# Shaping a nanobody against a Rhodococcus anti-sigma factor antagonist

Our target was an anti-sigma factor antagonist from an unclassified Rhodococcus, possibly just one domain of the protein. Our binder was a 118-residue nanobody.

Target sequence: MNRNHDTRSVEVTTARDGSVLIVSVRGDLDLDSTPMLTAALDRALSQTMPSAVIVDLTEVAFLSSTGMTALIDTHRRIGALAVVSNGPATTRPLMLVGLDEMLSLHADLDTALAAVSS

Starting nanobody: QVQLVETGGGLVQAGGSLRLSCATSGFTISGYILGWYRQAPGKERELVASIISEDITLYADSVKGRFTISRDNAKNTISLEMNSLKPDDTAVYYCNILDFRRGWVENWGQGTQVTVSS

The site had two neighboring parts. One ran from the target's loop residues F62 to S64 into a helix bearing S65, M68, T69 and I72. The other comprised the helical residues R92, P93, L96 and V97, followed by G98 and L99 in a loop. The nanobody met this largely hydrophobic surface with all three CDR loops and with framework residue Y37. I number both chains sequentially, without an antibody numbering scheme.

All the structures here were computed, and every verdict on binding came from a prediction of interface quality, never from a measurement. Each variant was built on the best design so far, the current lead, and compared with it.

## 1. S30R

We began with S30R in CDR1, which left the modelled interaction about the same. Neither serine nor arginine kept in touch with the target, so the added charge apparently had no partner. The starting design remained the current lead.

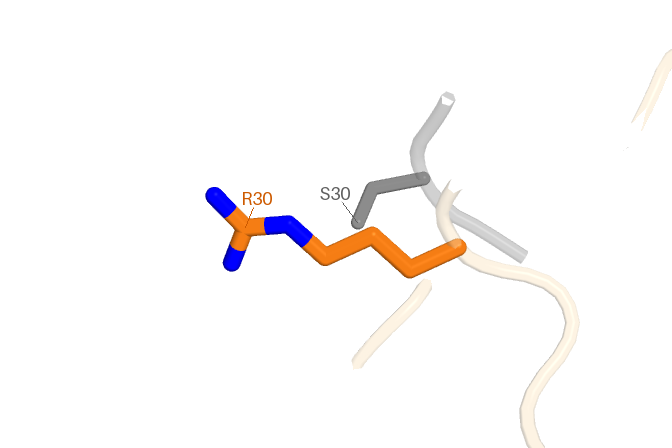
S30R is shown with no target residue near enough to draw; in the close-ups, old side chains are gray, new ones orange and target residues blue. Each close-up shows one of several predicted models, with close polar atoms joined by dashes; a bond that most other predictions lack is treated as absent in the text.

## 2. G103R

With G103R in CDR3, the modelled interaction again held level. Glycine had only grazed the target's F62, whereas arginine rested against it. That extra contact brought no evident benefit, and the replacement was dropped.

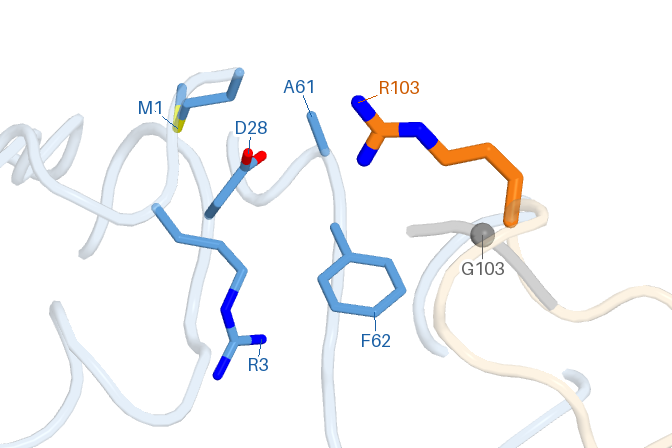
G103R is shown near the target's F62, D28 and A61.

## 3. S50F, I52Y and G103W

Next came S50F and I52Y in CDR2 with G103W in CDR3, and the modelled interaction became far weaker. S50 had hydrogen-bonded to the backbone of the target's V97, and both S50 and I52 had touched that valine. The variant could not be placed reliably. Three new aromatic side chains may have crowded the interface, but none could be blamed individually, and all were discarded.

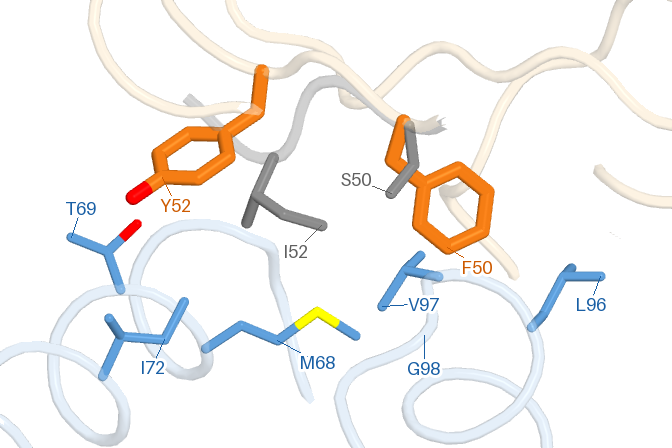
I52Y and S50F are shown near the target's M68, V97 and G98, with the variant overlaid on the earlier pose.

## 4. S50N, L98D and E106Q

Combining S50N in CDR2 with L98D and E106Q in CDR3 weakened the modelled interaction. The nanobody's L98 and E106 had both lain against the target's L96, and E106 had formed a salt bridge with R92. No dependable pose emerged. Putting a charge beside a leucine while neutralizing a salt bridge could have been costly, though the asparagine might also have contributed. The current lead stood.

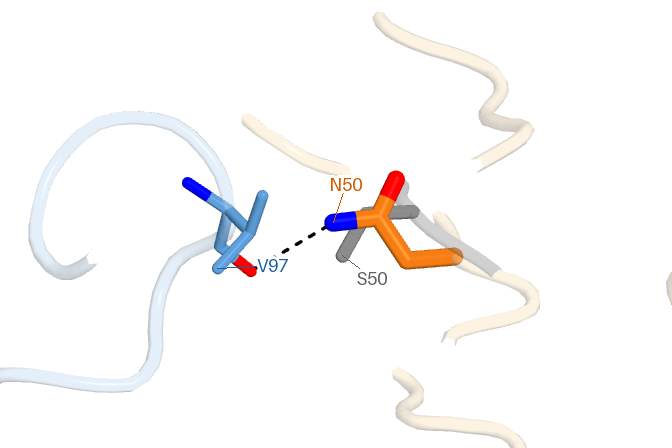
S50N is shown beside the target's V97.

## 5. R101W, R102W and V105T

The CDR3 replacements R101W, R102W and V105T made no real difference to the modelled interaction. Position 101 traded a glancing contact with the target's F62 for one with M1, while 102 and 105 stayed uninvolved. The tryptophans apparently found little surface to cover, and we kept none of the three.

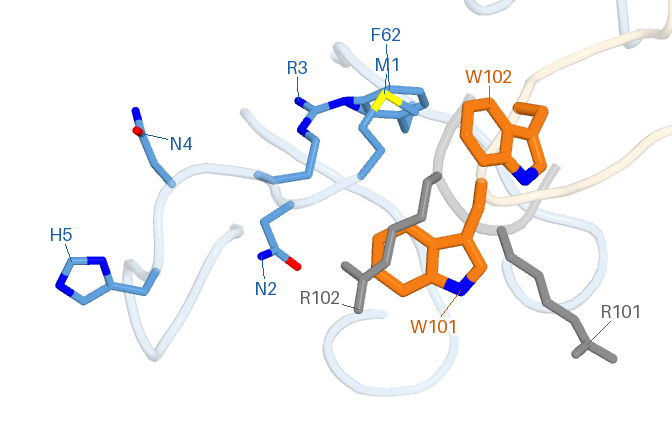
R101W and R102W are shown with the target's F62 and residues M1 to H5.

## 6. S50Y, L58Q and F100L

A much weaker modelled interaction followed S50Y and L58Q in CDR2 with F100L in CDR3. These positions had spanned the site: S50 at the target's V97, L58 at G98 and L99, and F100 at F62 and S65. With the variant's placement uncertain, I could not separate added bulk at 50 from lost hydrophobic contact at the other two. It was set aside.

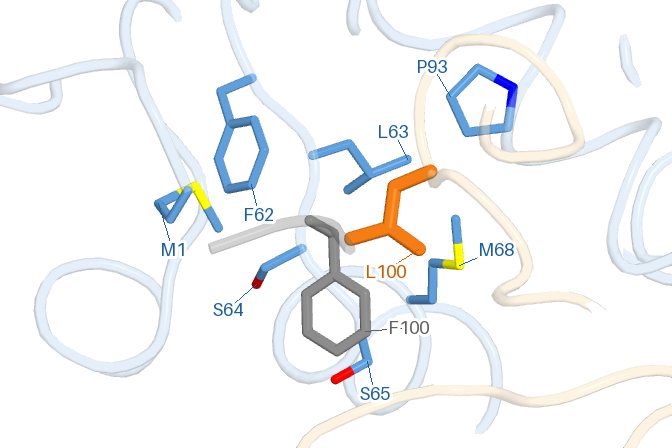
F100L is shown near the target's F62, S64 and S65, with the variant overlaid on the earlier pose.

## 7. L58W

On its own, L58W in CDR2 made the modelled interaction far weaker. Leucine had fitted against the target's loop at G98 and L99, while the tryptophan variant had no trustworthy pose. The broad, rigid ring was probably a poor match for that space, so leucine stayed.

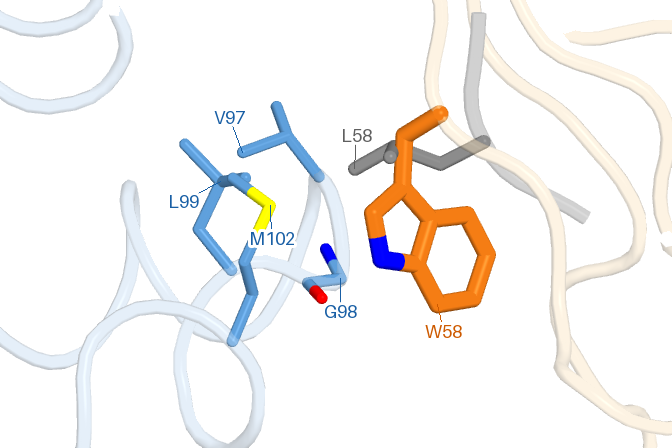
L58W is shown near the target's V97, G98, L99 and M102.

## 8. L98A

The modelled interaction was essentially unchanged by L98A in CDR3. Shortening the side chain removed its contact with the target's L96, which suggested that this contact was dispensable. With nothing gained, the current lead kept its leucine.

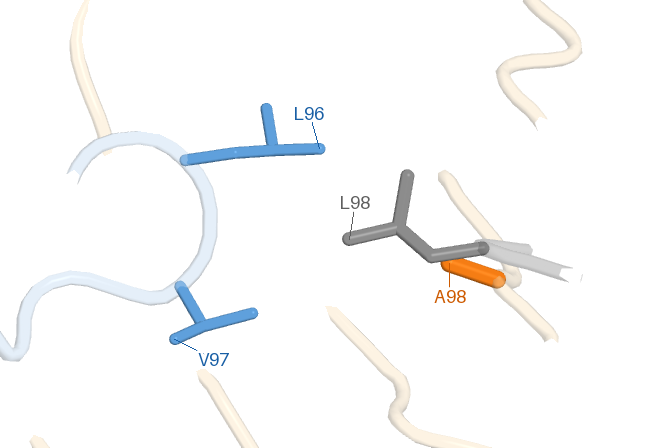
L98A is shown beside the target's L96 and V97.

## 9. S50R

S50R in CDR2 strengthened the modelled interaction. Serine had hydrogen-bonded to the backbone of the target's V97; arginine bonded to the backbones of both L96 and V97 and still lay against V97. A long, flexible hydrogen-bond donor plausibly suited the carbonyl groups exposed at the end of this helix.

Elsewhere, the nanobody's W104 gained contact with V97 and a backbone hydrogen bond to the target's R92, while Y37 stopped pressing against L96. This variant became the current lead.

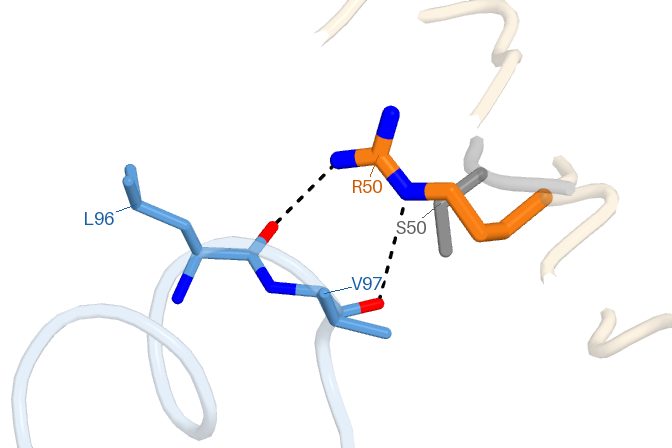
S50R is shown beside the target's L96 and V97.

## 10. S53T and F100E

When S53T in CDR2 was paired with F100E in CDR3, the modelled interaction grew stronger. Position 53 merely brushed the target's T69, before and after. Phenylalanine at 100 had by then been resting on the target's S64 and S65, whereas glutamate hydrogen-bonded to both the backbone and side chain of S65.

A carboxylate is well suited to accepting bonds from an amide and a hydroxyl at the start of a helix. That made E100 the likelier contributor, although it was not introduced alone. Both replacements were carried forward.

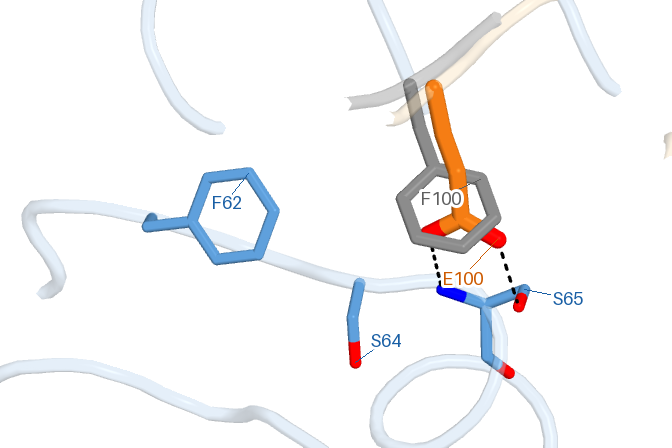
F100E is shown near the target's F62, S64 and S65.

## 11. T53W and L98F

T53W in CDR2 and L98F in CDR3 together left the modelled interaction much weaker. T53 had skimmed the target's T69, and the nanobody's L98 had touched L96 and V97. The variant lacked a credible pose. Position 98 had earlier tolerated shrinking, but either site might have lacked room for a ring. Neither replacement was kept.

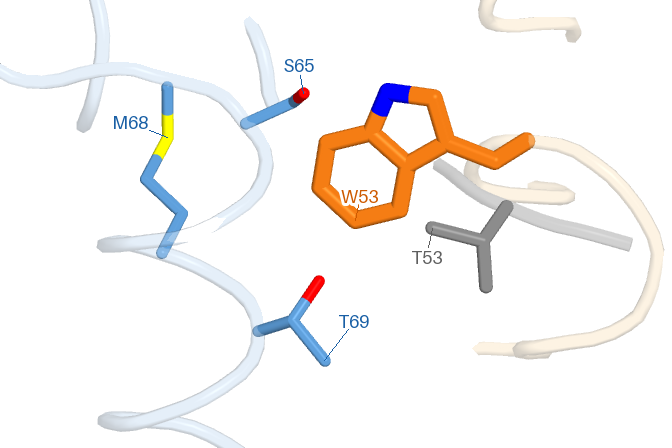
T53W is shown near the target's S65, M68 and T69.

## 12. W104E

With W104E in CDR3, the modelled interaction weakened sharply. Tryptophan had covered the target's M68, P93 and V97, bridging the two parts of the site, while its backbone bonded to R92. No reliable arrangement was found with glutamate, probably because a smaller, charged side chain could not cover that hydrophobic patch. W104 remained.

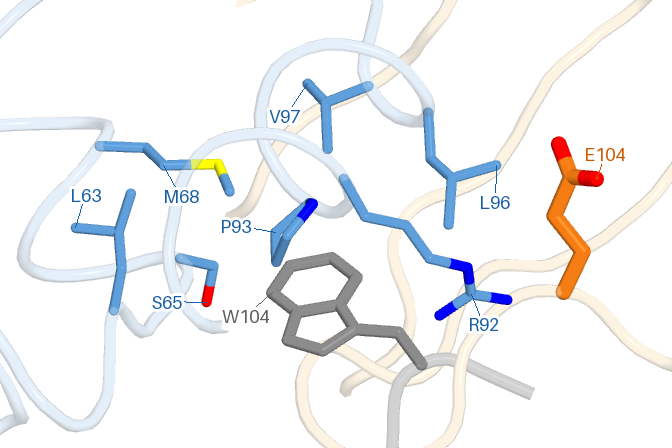
W104E is shown among the target's M68, R92, P93 and V97, with the variant overlaid on the earlier pose.

## 13. L58F, W104N and E106F

For L58F in CDR2 with W104N and E106F in CDR3, the result was a far weaker modelled interaction. The variant altered the leucine touching the target's L99, removed the bridging tryptophan and gave up the salt bridge to R92. Its pose was unresolved, and any of these changes could have mattered. The current lead was retained.

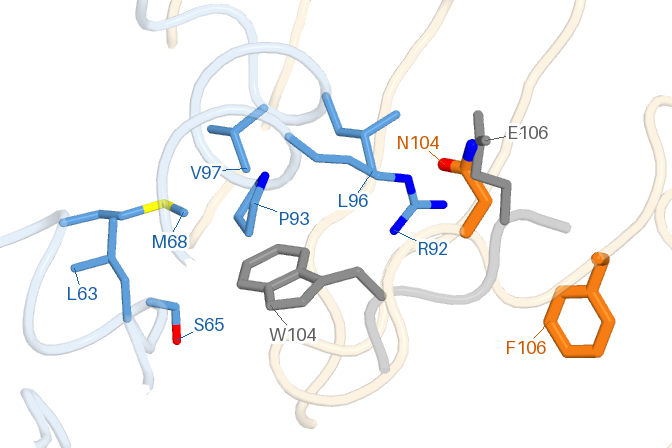
W104N and E106F are shown near the target's M68, R92, P93 and L96, with the variant overlaid on the earlier pose.

## 14. G103N

G103N in CDR3 left the modelled interaction roughly where it was. Glycine and asparagine both hydrogen-bonded to the target's R92 through their own backbone, which likely explained why the side chain mattered little. We stayed with glycine.

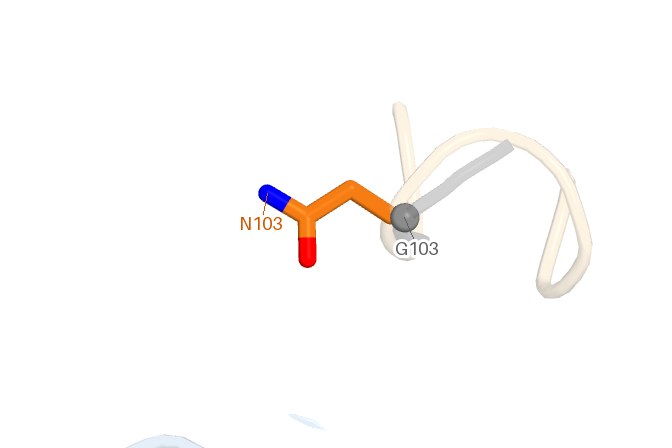
G103N is shown with no target residue close enough to appear.

## 15. E100L

The single CDR3 replacement E100L greatly weakened the modelled interaction. Glutamate's hydrogen bonds to the target's S65 disappeared, and leucine only grazed that residue. Earlier designs had managed with phenylalanine, so I inferred that leucine supplied neither the polar bonds nor the broad contact of a ring. E100 was kept.

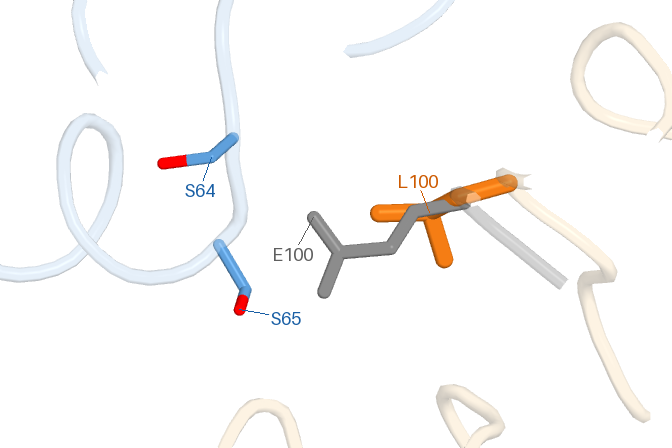
E100L is shown beside the target's S64 and S65.

## 16. I33R, I56V and W104Y

Introducing I33R in CDR1, I56V in CDR2 and W104Y in CDR3 made the modelled interaction much weaker. I33 had touched the target's S65 and V97, and I56 had touched T69. The variant could not be positioned with confidence. A charge beside V97 or a smaller ring over the hydrophobic patch might have been responsible, but the effects were entangled. We did not keep it.

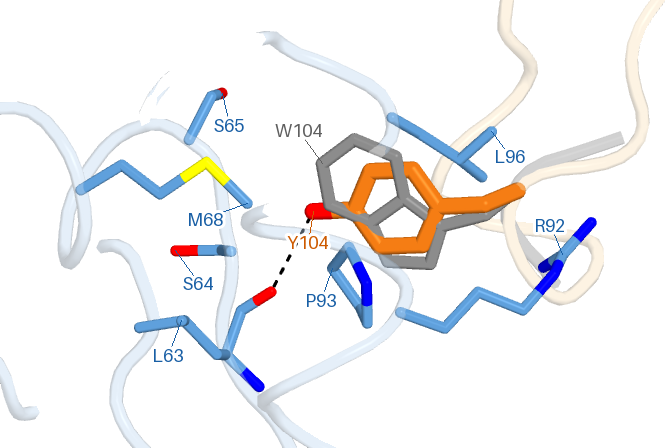
W104Y is shown near the target's S65, M68, R92 and P93, with the variant overlaid on the earlier pose.

## 17. I33V, R101Y and V105A

The modelled interaction became stronger with I33V in CDR1 plus R101Y and V105A in CDR3. Valine at 33 touched the target's S65 and V97 more lightly than isoleucine had. Tyrosine at 101 settled against F62, where arginine had held no lasting contact, and position 105 remained uninvolved.

The nanobody's W104 also gained contact with S65 and a hydrogen bond to the backbone of the target's L63, while its L98 lost contact with V97. The smaller valine may have let W104 settle in, and the aromatic pairing may have helped, but neither was isolated. All three replacements entered the current lead.

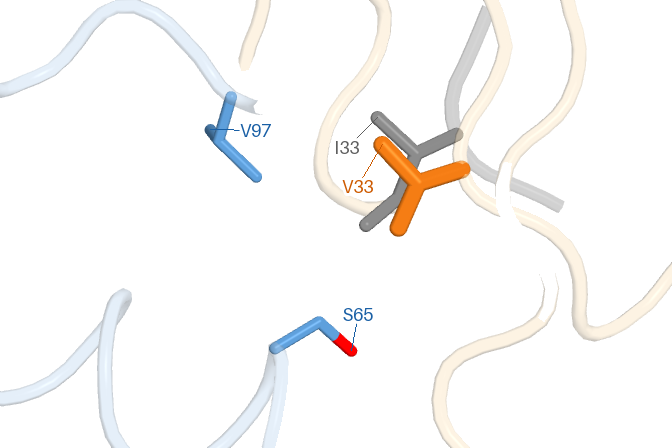
I33V is shown beside the target's S65 and V97.

## 18. I56T

After I56T in CDR2, the modelled interaction was about as strong as before. Isoleucine had lain against the target's T69 and I72; threonine kept the I72 contact and hydrogen-bonded to T69. The nanobody's T53 also bonded to T69, and L58 reached the target's M102. These additions gave no net advantage, perhaps because new polar bonds must displace water. Isoleucine stayed.

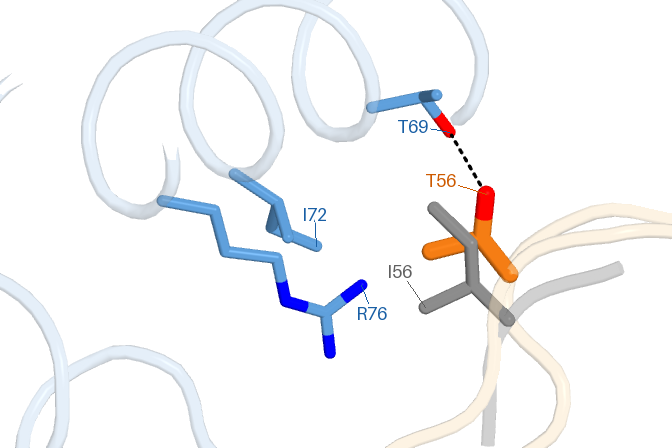
I56T is shown near the target's T69, I72 and R76.

## 19. I56Q

I56Q in CDR2 produced no appreciable change in the modelled interaction. Glutamine touched the target's T69 and I72 just as isoleucine had, and the nanobody's L98 regained contact with V97. The position seemed to accept polar and nonpolar side chains alike. The current lead was unchanged.

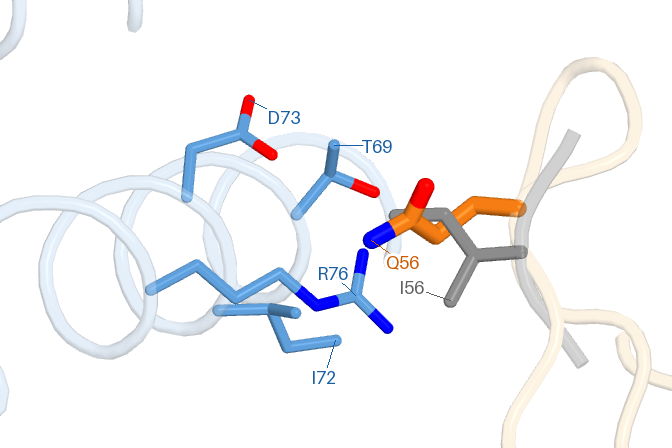
I56Q is shown near the target's T69, I72, D73 and R76.

## What the predictions favored

The best design was variant 17, carrying I33V, S50R, S53T, F100E, R101Y and V105A. Its modelled interaction was far stronger than that of the starting nanobody, and its interface was predicted with confidence.

Final nanobody: QVQLVETGGGLVQAGGSLRLSCATSGFTISGYVLGWYRQAPGKERELVARIITEDITLYADSVKGRFTISRDNAKNTISLEMNSLKPDDTAVYYCNILDEYRGWAENWGQGTQVTVSS

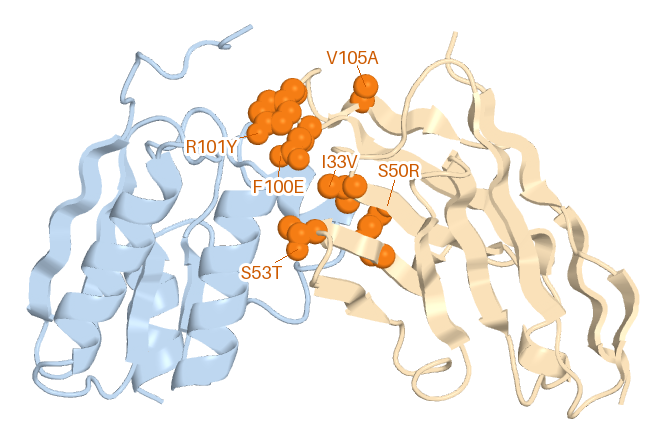
The final complex is shown with the target pale blue, the nanobody pale orange and the side chains that differ from the start as orange spheres.

The predictions favored a large aromatic side chain flanked by well-placed polar partners. The nanobody's W104 covered the target's M68, P93 and V97. On one side, E100 accepted hydrogen bonds from S65; on the other, R50 and Y37 bonded to the backbone of L96. The nanobody's I52 and L58 provided aliphatic contact with the target's L99. E106 paired with R92 and Y101 met F62, though neither residue's contribution was tested alone.

The clearest things to avoid were charge in place of W104, leucine in place of E100 and tryptophan at 58. Rings at 50, 52, 53 or 98 and arginine at 33 were also suspect, but appeared only in combinations. Positions 30, 56, 102, 103 and 105 tolerated some variety, and extra contacts at 56 or 103 brought no predicted gain. Above all, the models favored keeping the hydrophobic patch covered while offering hydrogen-bond partners to the helix ends on either side.